Shaping a nanobody against a Borreliaceae ParA family ATPase

The target is a ParA family ATPase from Borreliaceae, possibly just one domain of it.

Target sequence: MDEKKPEIISVSNIKGGVGKSILTIIFSYILKNMGKKVLVIDFDPQNSLTSYFFKYVKSLSKNNVYALLKENPNFNLDKYLSKINENIYLIPSHPNLHLFNKENTSYKELFLKYRLKKTLPDYKFDYVIIDTSLI

Starting nanobody: EVQLVESGGGLVQAGGSLRLSCVASGITLSDYMTAWYRQPPGNERDWVATISRSYTDYADSVKGRFTVSRDNAKNTLYLQMNSLEPEDTATYYCWDSLTKIWGQGTLVTVSS

The two are predicted to dock like this:
Amino acid sequence: MDEKKPEIISVSNIKGGVGKSILTIIFSYILKNMGKKVLVIDFDPQNSLTSYFFKYVKSLSKNNVYALLKENPNFNLDKYLSKINENIYLIPSHPNLHLFNKENTSYKELFLKYRLKKTLPDYKFDYVIIDTSLI
Amino acid sequence: EVQLVESGGGLVQAGGSLRLSCVASGITLSDYMTAWYRQPPGNERDWVATISRSYTDYADSVKGRFTVSRDNAKNTLYLQMNSLEPEDTATYYCWDSLTKIWGQGTLVTVSS
Repeated sequence: MDEKKPEIISVSNIKGGVGKSILTIIFSYILKNMGKKVLVIDFDPQNSLTSYFFKYVKSLSKNNVYALLKENPNFNLDKYLSKINENIYLIPSHPNLHLFNKENTSYKELFLKYRLKKTLPDYKFDYVIIDTSLI
Repeated sequence: EVQLVESGGGLVQAGGSLRLSCVASGITLSDYMTAWYRQPPGNERDWVATISRSYTDYADSVKGRFTVSRDNAKNTLYLQMNSLEPEDTATYYCWDSLTKIWGQGTLVTVSS
């Protein structure tokens, strides 16, 4: 039996004022309309994606992507998931994300993927969209 | 260039109140997420509160006692601190999420 692996998509800032979080939101709703199950992860300390979906966020100060990065490898992903609708789930950001491993910004995204690798198959997401900042 | 200048710190007795201000120049605060942090003596900076266009949020240790707000006309961020405790003693900083610039800080000392 083949395990289901999500397609992982990173959306990064593009200089010149392009709204990356708007693109993430639009793409997540397109995927929802195609019947796909989508996890969106706000990996930007500006937390624009989290702000957009804030009414669905349950415990921002405790259950956010910064706290997730500090977990052990066998953590329970459930507490980090904010349900937007039947198809779209969010892991919210936190301002403290800018403090995590400042010298190795590229390692943050890799480390996030590593933390999720073991637990993601259990949740049967079709797509994971990581909304991140290069700066 | 972006500058953030905090003010309003001082000595206050436990149970008292203070209002901190952070005046911004070179950036429009209403467009971006801004935050208050504090650095207790001999410790690292801790997150205190966040304000964005759509929400505010607080660290558990200050929830219900502190209120963050913004005056867009004055481009000024506020932190209203009530029911102050000695553990709230720290240098308080405002922080801009776009440029990641810190202010110079304002010292709050809460005596028992």

The site combines target helix residues, including Ser51, Phe54, Pro95 and His98, with loop residues such as Gln46, Asn47 and Leu60. Numbering runs sequentially along each chain, not by an antibody scheme. All structures and binding effects here come from computer prediction, not laboratory measurement. Each trial alters the working design, the best nanobody so far.

1. Q: Binder Trp95, in CDR3, rests against target His98. Does W95Q hurt or help binding?

A: It is predicted to hurt greatly, leaving no reliable binding pose. Glutamine probably cannot replace the broad ring surface that tryptophan offers histidine. Trp95 stays.

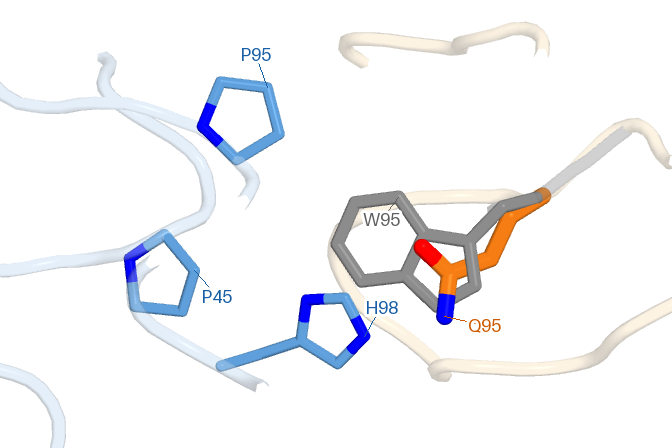
W95Q beside target Pro45, Pro95 and His98, with the old side chain gray, the new one orange and target residues blue. The close-ups each come from a single predicted structure, whose polar contacts are dashed; the text counts only contacts that most of the models share.

2. Q: Binder Tyr55, in CDR2, hydrogen-bonds to target Asn47 and packs against Ser51, Phe54 and Leu60. Does Y55E improve binding?

A: No, predicted binding is far worse, with no dependable pose. A charged carboxylate likely suits this partly greasy patch poorly. Tyr55 is kept.

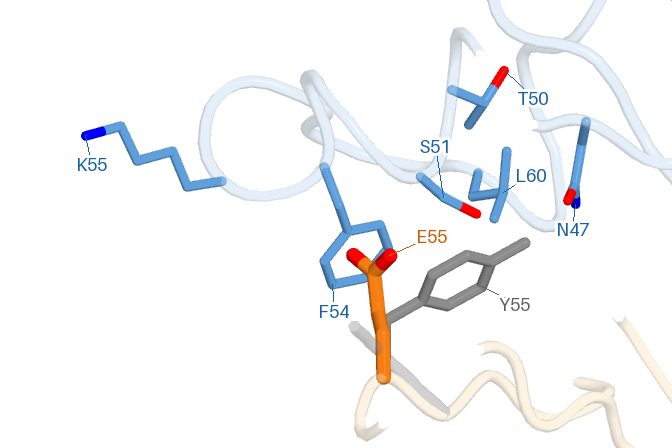
Y55E near target Asn47, Ser51, Phe54 and Leu60.

3. Q: In the binder's CDR2, Thr50 meets target Pro95, Tyr55 fills the Phe54 patch, Asp57 lies against Leu60 and Tyr58 grazes Ser61. What is the net effect of T50S, Y55W, D57R and Y58H?

A: A large predicted loss, and the nanobody finds no convincing placement. Blame cannot be divided among four substitutions, and none is kept.

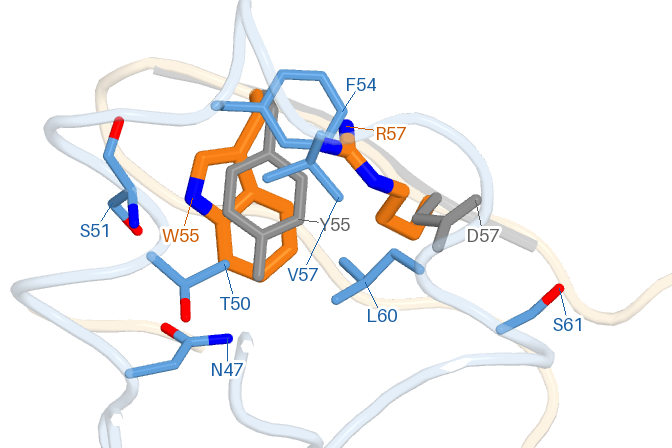
Y55W and D57R near target Ser51, Phe54, Leu60 and Ser61.

4. Q: Binder Thr50 packs against target Pro95. Is binding gained or reduced with T50M alone?

A: Gained, in the prediction. Methionine reaches Leu60 as well as Pro95, and its longer nonpolar chain plausibly fills the space between them. Binder framework Tyr37 picks up target Leu99, though a few contacts lapse, including binder Ser52's hydrogen bond to target Ser51. Met50 joins the working design.

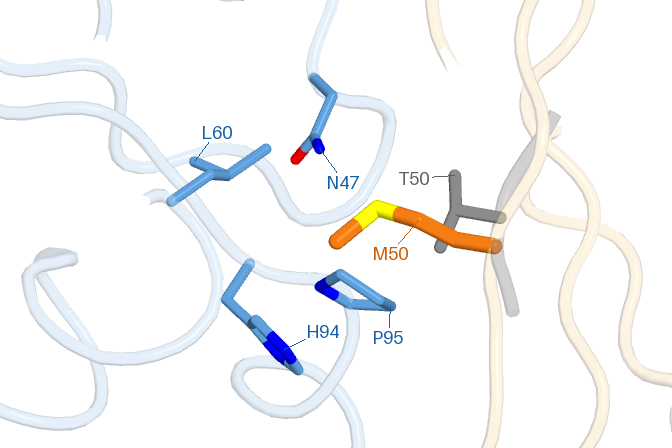
T50M among target Asn47, Leu60, His94 and Pro95.

5. Q: In CDR3, binder Ser97 packs against target Gln46, which Leu98 only brushes. How does the variant with S97A and L98I compare with the working design?

A: It is expected to bind more weakly. Both new residues pack against Gln46, and binder Lys100 gains a backbone hydrogen bond to target Ile135. However, binder Tyr37 loses its hydrogen bond to target Asn96 and its contact with Leu99, which may outweigh those gains. Both substitutions are dropped.

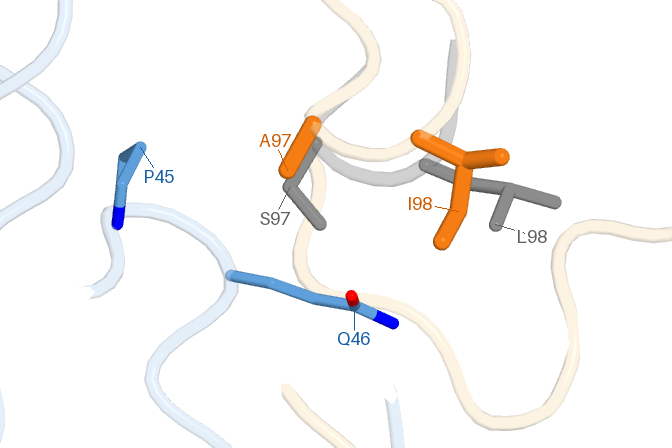
S97A and L98I beside target Pro45 and Gln46.

6. Q: Binder Leu98 skims target Gln46, and CDR3 neighbor Lys100 leans on target His98. True or false: a variant with L98T and K100D would outperform the working design.

A: False, it is predicted to underperform. Thr98 remains marginal, while Asp100 trades the histidine for a salt bridge with target Lys102, and binder Tyr37 loses target Leu99. An exposed ion pair may not repay the lost packing. Neither substitution stays.

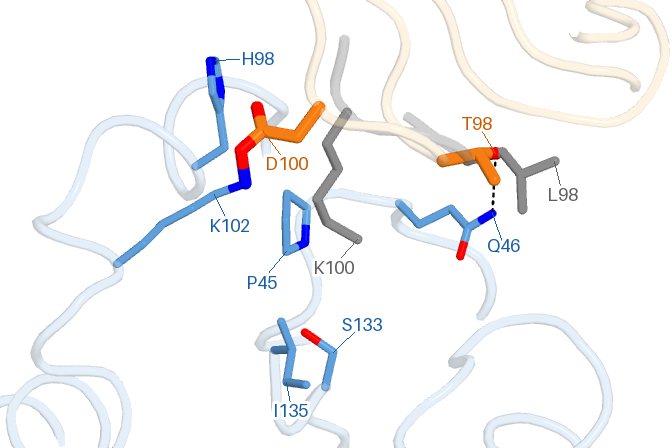
K100D and L98T near target Gln46, His98, Lys102 and Ile135.

7. Q: Binder Tyr32, in CDR1, grazes target Gln46, where Ser97 packs. Binder Ser52 and Ser54 lightly touch target Ser51, the latter also Phe54. Do Y32F, S52A, S54A and S97T hurt or help?

A: They hurt predicted binding. Thr97 adds target Pro45, while the other three stay peripheral. Binder Tyr37 gains a hydrogen bond to target His98 but loses Asn96 and Leu99, and binder Trp95 loses target Pro95. A shifted fit may be responsible, and the set is discarded.

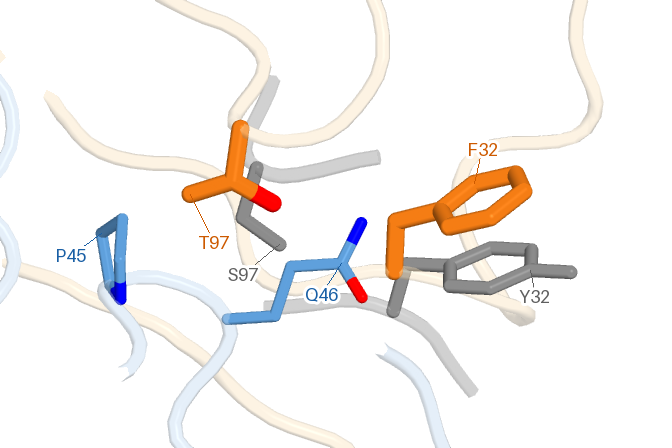
S97T and Y32F beside target Pro45 and Gln46.

8. Q: Binder Met50 spans target Leu60 and Pro95, Tyr55 covers the Phe54 patch, and Tyr32 and Ser52 skim Gln46 and Ser51 respectively. Do Y32R, M50S, S52L and Y55S improve binding?

A: No, computed binding falls sharply, with no trustworthy pose. Shrinking two packing residues to serine is a likely cause, though neither is tested alone. The working design stands.

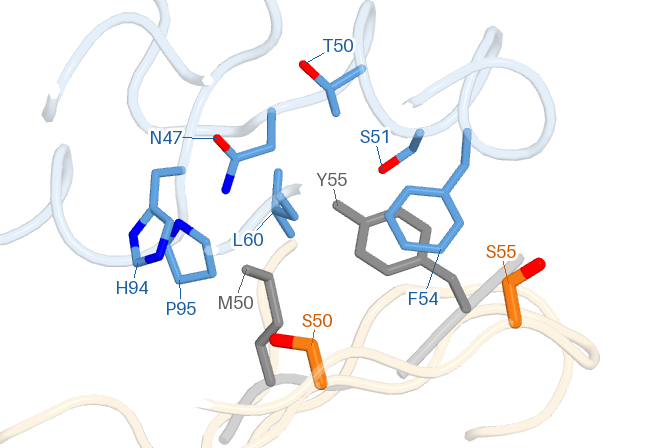
Y55S and M50S near target Phe54, Leu60 and Pro95.

9. Q: In CDR2, binder Ser54 brushes target Ser51 and Phe54, and Asp57 hydrogen-bonds to the backbone of target Ser61. What is the net effect of S54N and D57N?

A: A predicted net gain. Asn54 hydrogen-bonds to the Ser51 backbone, and Asn57 settles against Leu60. Extra reach at 54 or a neutral group beside leucine could explain it. Both are carried forward.

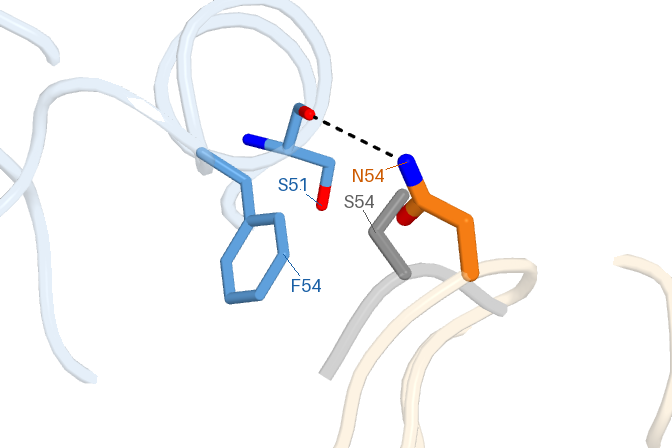
S54N beside target Ser51 and Phe54.

10. Q: Binder Met33, in CDR1, packs against target Pro95. Is binding gained or reduced with M33A?

A: Reduced, by prediction. Alanine touches Gln46 instead, and binder Asn54 loses its hydrogen bond. Binder Trp47 and Met50 gain target Pro95 and Asn47 respectively, but apparently cannot make up for methionine's bulk. Met33 stays.

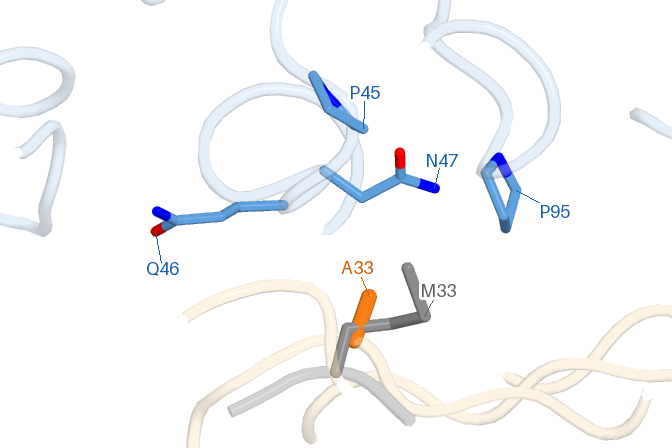
M33A near target Gln46, Asn47 and Pro95.

11. Q: Binder Asn54 and Tyr55 hydrogen-bond to target Ser51 and Asn47 respectively, Trp95 packs against Pro95 and His98, and Leu98 grazes Gln46. How does the variant with N54L, Y55F, W95L and L98F compare?

A: It is modelled as binding far more weakly, without a settled pose. Removing two hydrogen-bonding groups and the tryptophan ring could each contribute. All four are dropped.

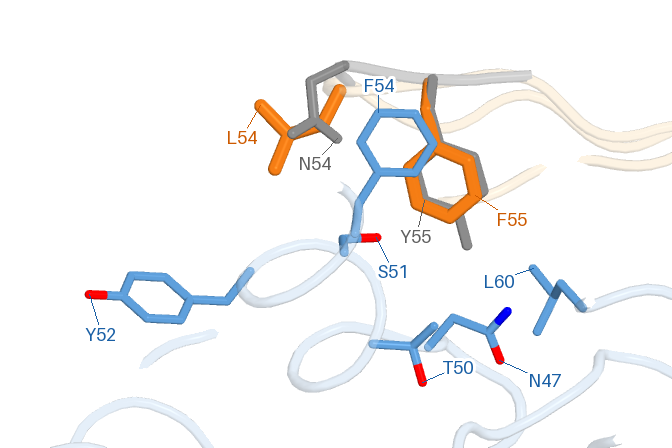
Y55F and N54L near target Asn47, Ser51, Phe54 and Leu60.

12. Q: Binder Trp95 meets target Pro95 and His98, Ser97 meets Gln46, and Tyr32 and Tyr58 skim Gln46 and Ser61 respectively. True or false: Y32Q, Y58G, W95F and S97R together would beat the working design.

A: False, predicted binding is far poorer and the placement uncertain. Phenylalanine may be too small at 95, but the accompanying substitutions cloud that inference. Nothing carries over.

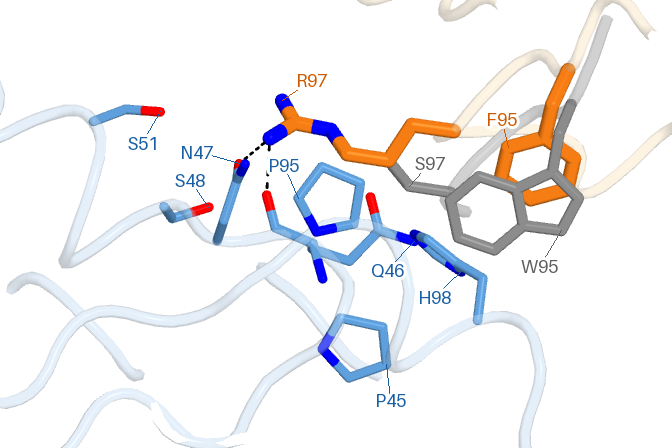
S97R and W95F near target Pro45, Gln46, Pro95 and His98.

13. Q: Binder Lys100 now only lightly touches target Pro45, His98 and Ile135. Does K100I hurt or help?

A: It is predicted to hurt badly, and no credible pose emerges. Such faint contacts do not explain this; lysine may help shape CDR3. Lys100 remains.

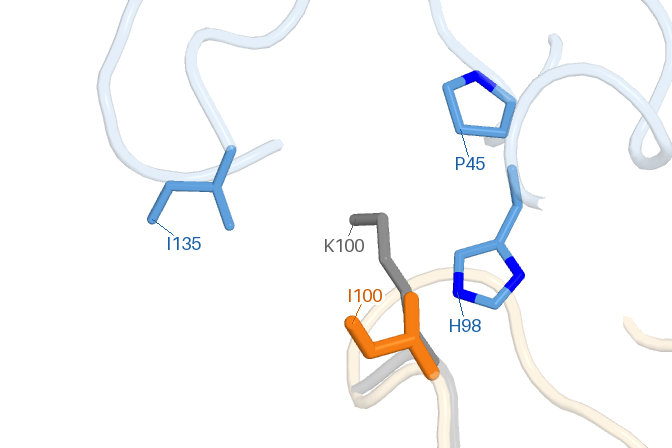
K100I near target Pro45, His98 and Ile135.

14. Q: Binder Asn54 bonds to the target Ser51 backbone, Tyr55 bonds to Asn47 and covers the Phe54 patch, Tyr58 grazes Ser61 and Ser97 meets Gln46. Do N54S, Y55W, Y58W and S97N improve binding?

A: Yes, predicted binding goes up. Trp55 gives up the hydrogen bond but packs against Thr50, Ser51, Phe54 and Leu60. Asn97 meets Pro45, Trp58 stays marginal and Ser54 has no lasting contact. Binder Tyr32 and Met33 close onto target Gln46, while a few contacts lapse, including binder Met50's with target Leu60. Broader packing may explain the gain, though no substitution is isolated. Y55W also appeared in trial 3, so its surroundings seem to matter. All four are adopted.

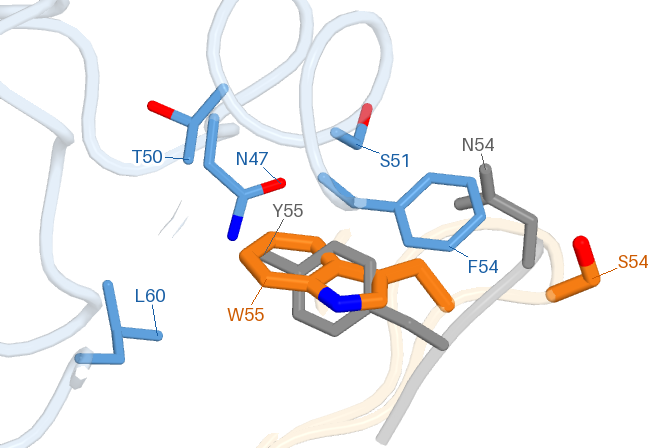
Y55W and N54S near target Thr50, Ser51, Phe54 and Leu60.

15. Q: Binder Asn57 lies against target Leu60. What is the net effect of N57W?

A: A large computed loss, with no secure pose. A second bulky ring beside binder Trp55 may overcrowd this spot. Asn57 stays.

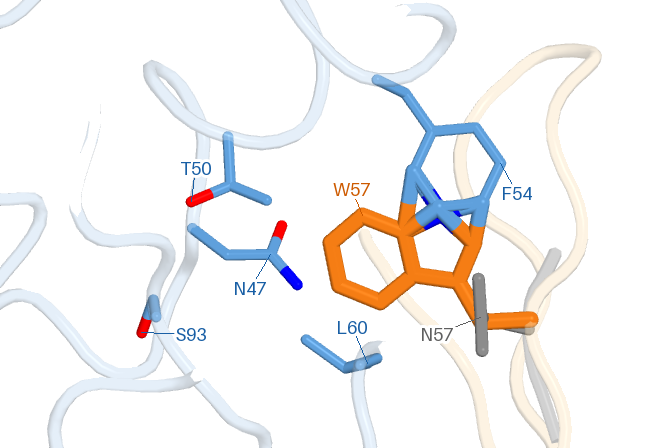
N57W near target Thr50, Phe54 and Leu60.

16. Q: Binder Arg53, in CDR2, just reaches target Val18. Is binding gained or reduced with R53S?

A: Greatly reduced, the prediction says. Serine holds no steady contact. Binder Ser52 loses its hydrogen bond to target Asn47, although binder Asp31 gains one to Gln46 and Met50 reaches Asn47. These shifts hardly explain so large a drop; arginine may support the loop's shape. Arg53 is retained.

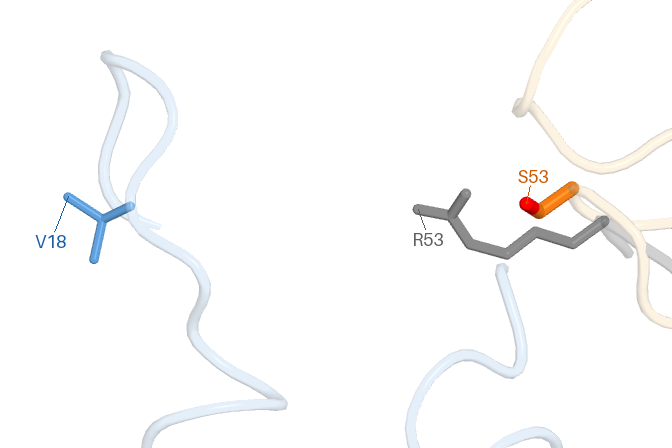
R53S beside target Val18.

The best design is that of trial 14, differing from the start by T50M, Y55W, D57N, Y58W and S97N. It is predicted to bind far better than the starting nanobody, with moderate confidence in the modelled interface.

Final sequence: EVQLVESGGGLVQAGGSLRLSCVASGITLSDYMTAWYRQPPGNERDWVAMISRSWTNWADSVKGRFTVSRDNAKNTLYLQMNSLEPEDTATYYCWDNLTKIWGQGTLVTVSS

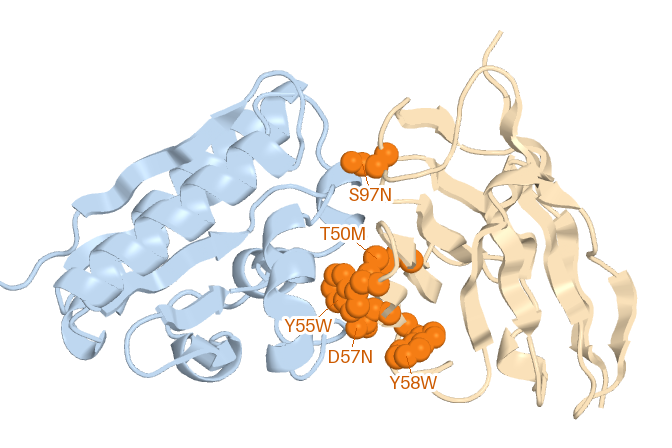
The final complex, with the target pale blue, the binder pale orange and side chains that differ from the start as orange spheres.

What does this target want? The predictions favor methionines at binder positions 33 and 50 against target Pro95, a large aromatic at 55 over Phe54 and Leu60, and tryptophan at 95 against His98. Framework Tyr37, Trp47 and Trp102, never varied, complete the packing around target Pro95 and His98. Polar support comes from binder Ser52 bonding to target Gln46 and Asn47, Tyr37 to Asn96 and His98, and Asp60 pairing with Lys62. Compact asparagines fit at binder 57 and 97, though neither was introduced alone.

The predictions disfavor shrinking binder Met33 or Trp95, an acid at 55, and great bulk at 57. They also favor keeping binder Arg53 and Lys100, whose light contacts understate the predicted cost of replacing them.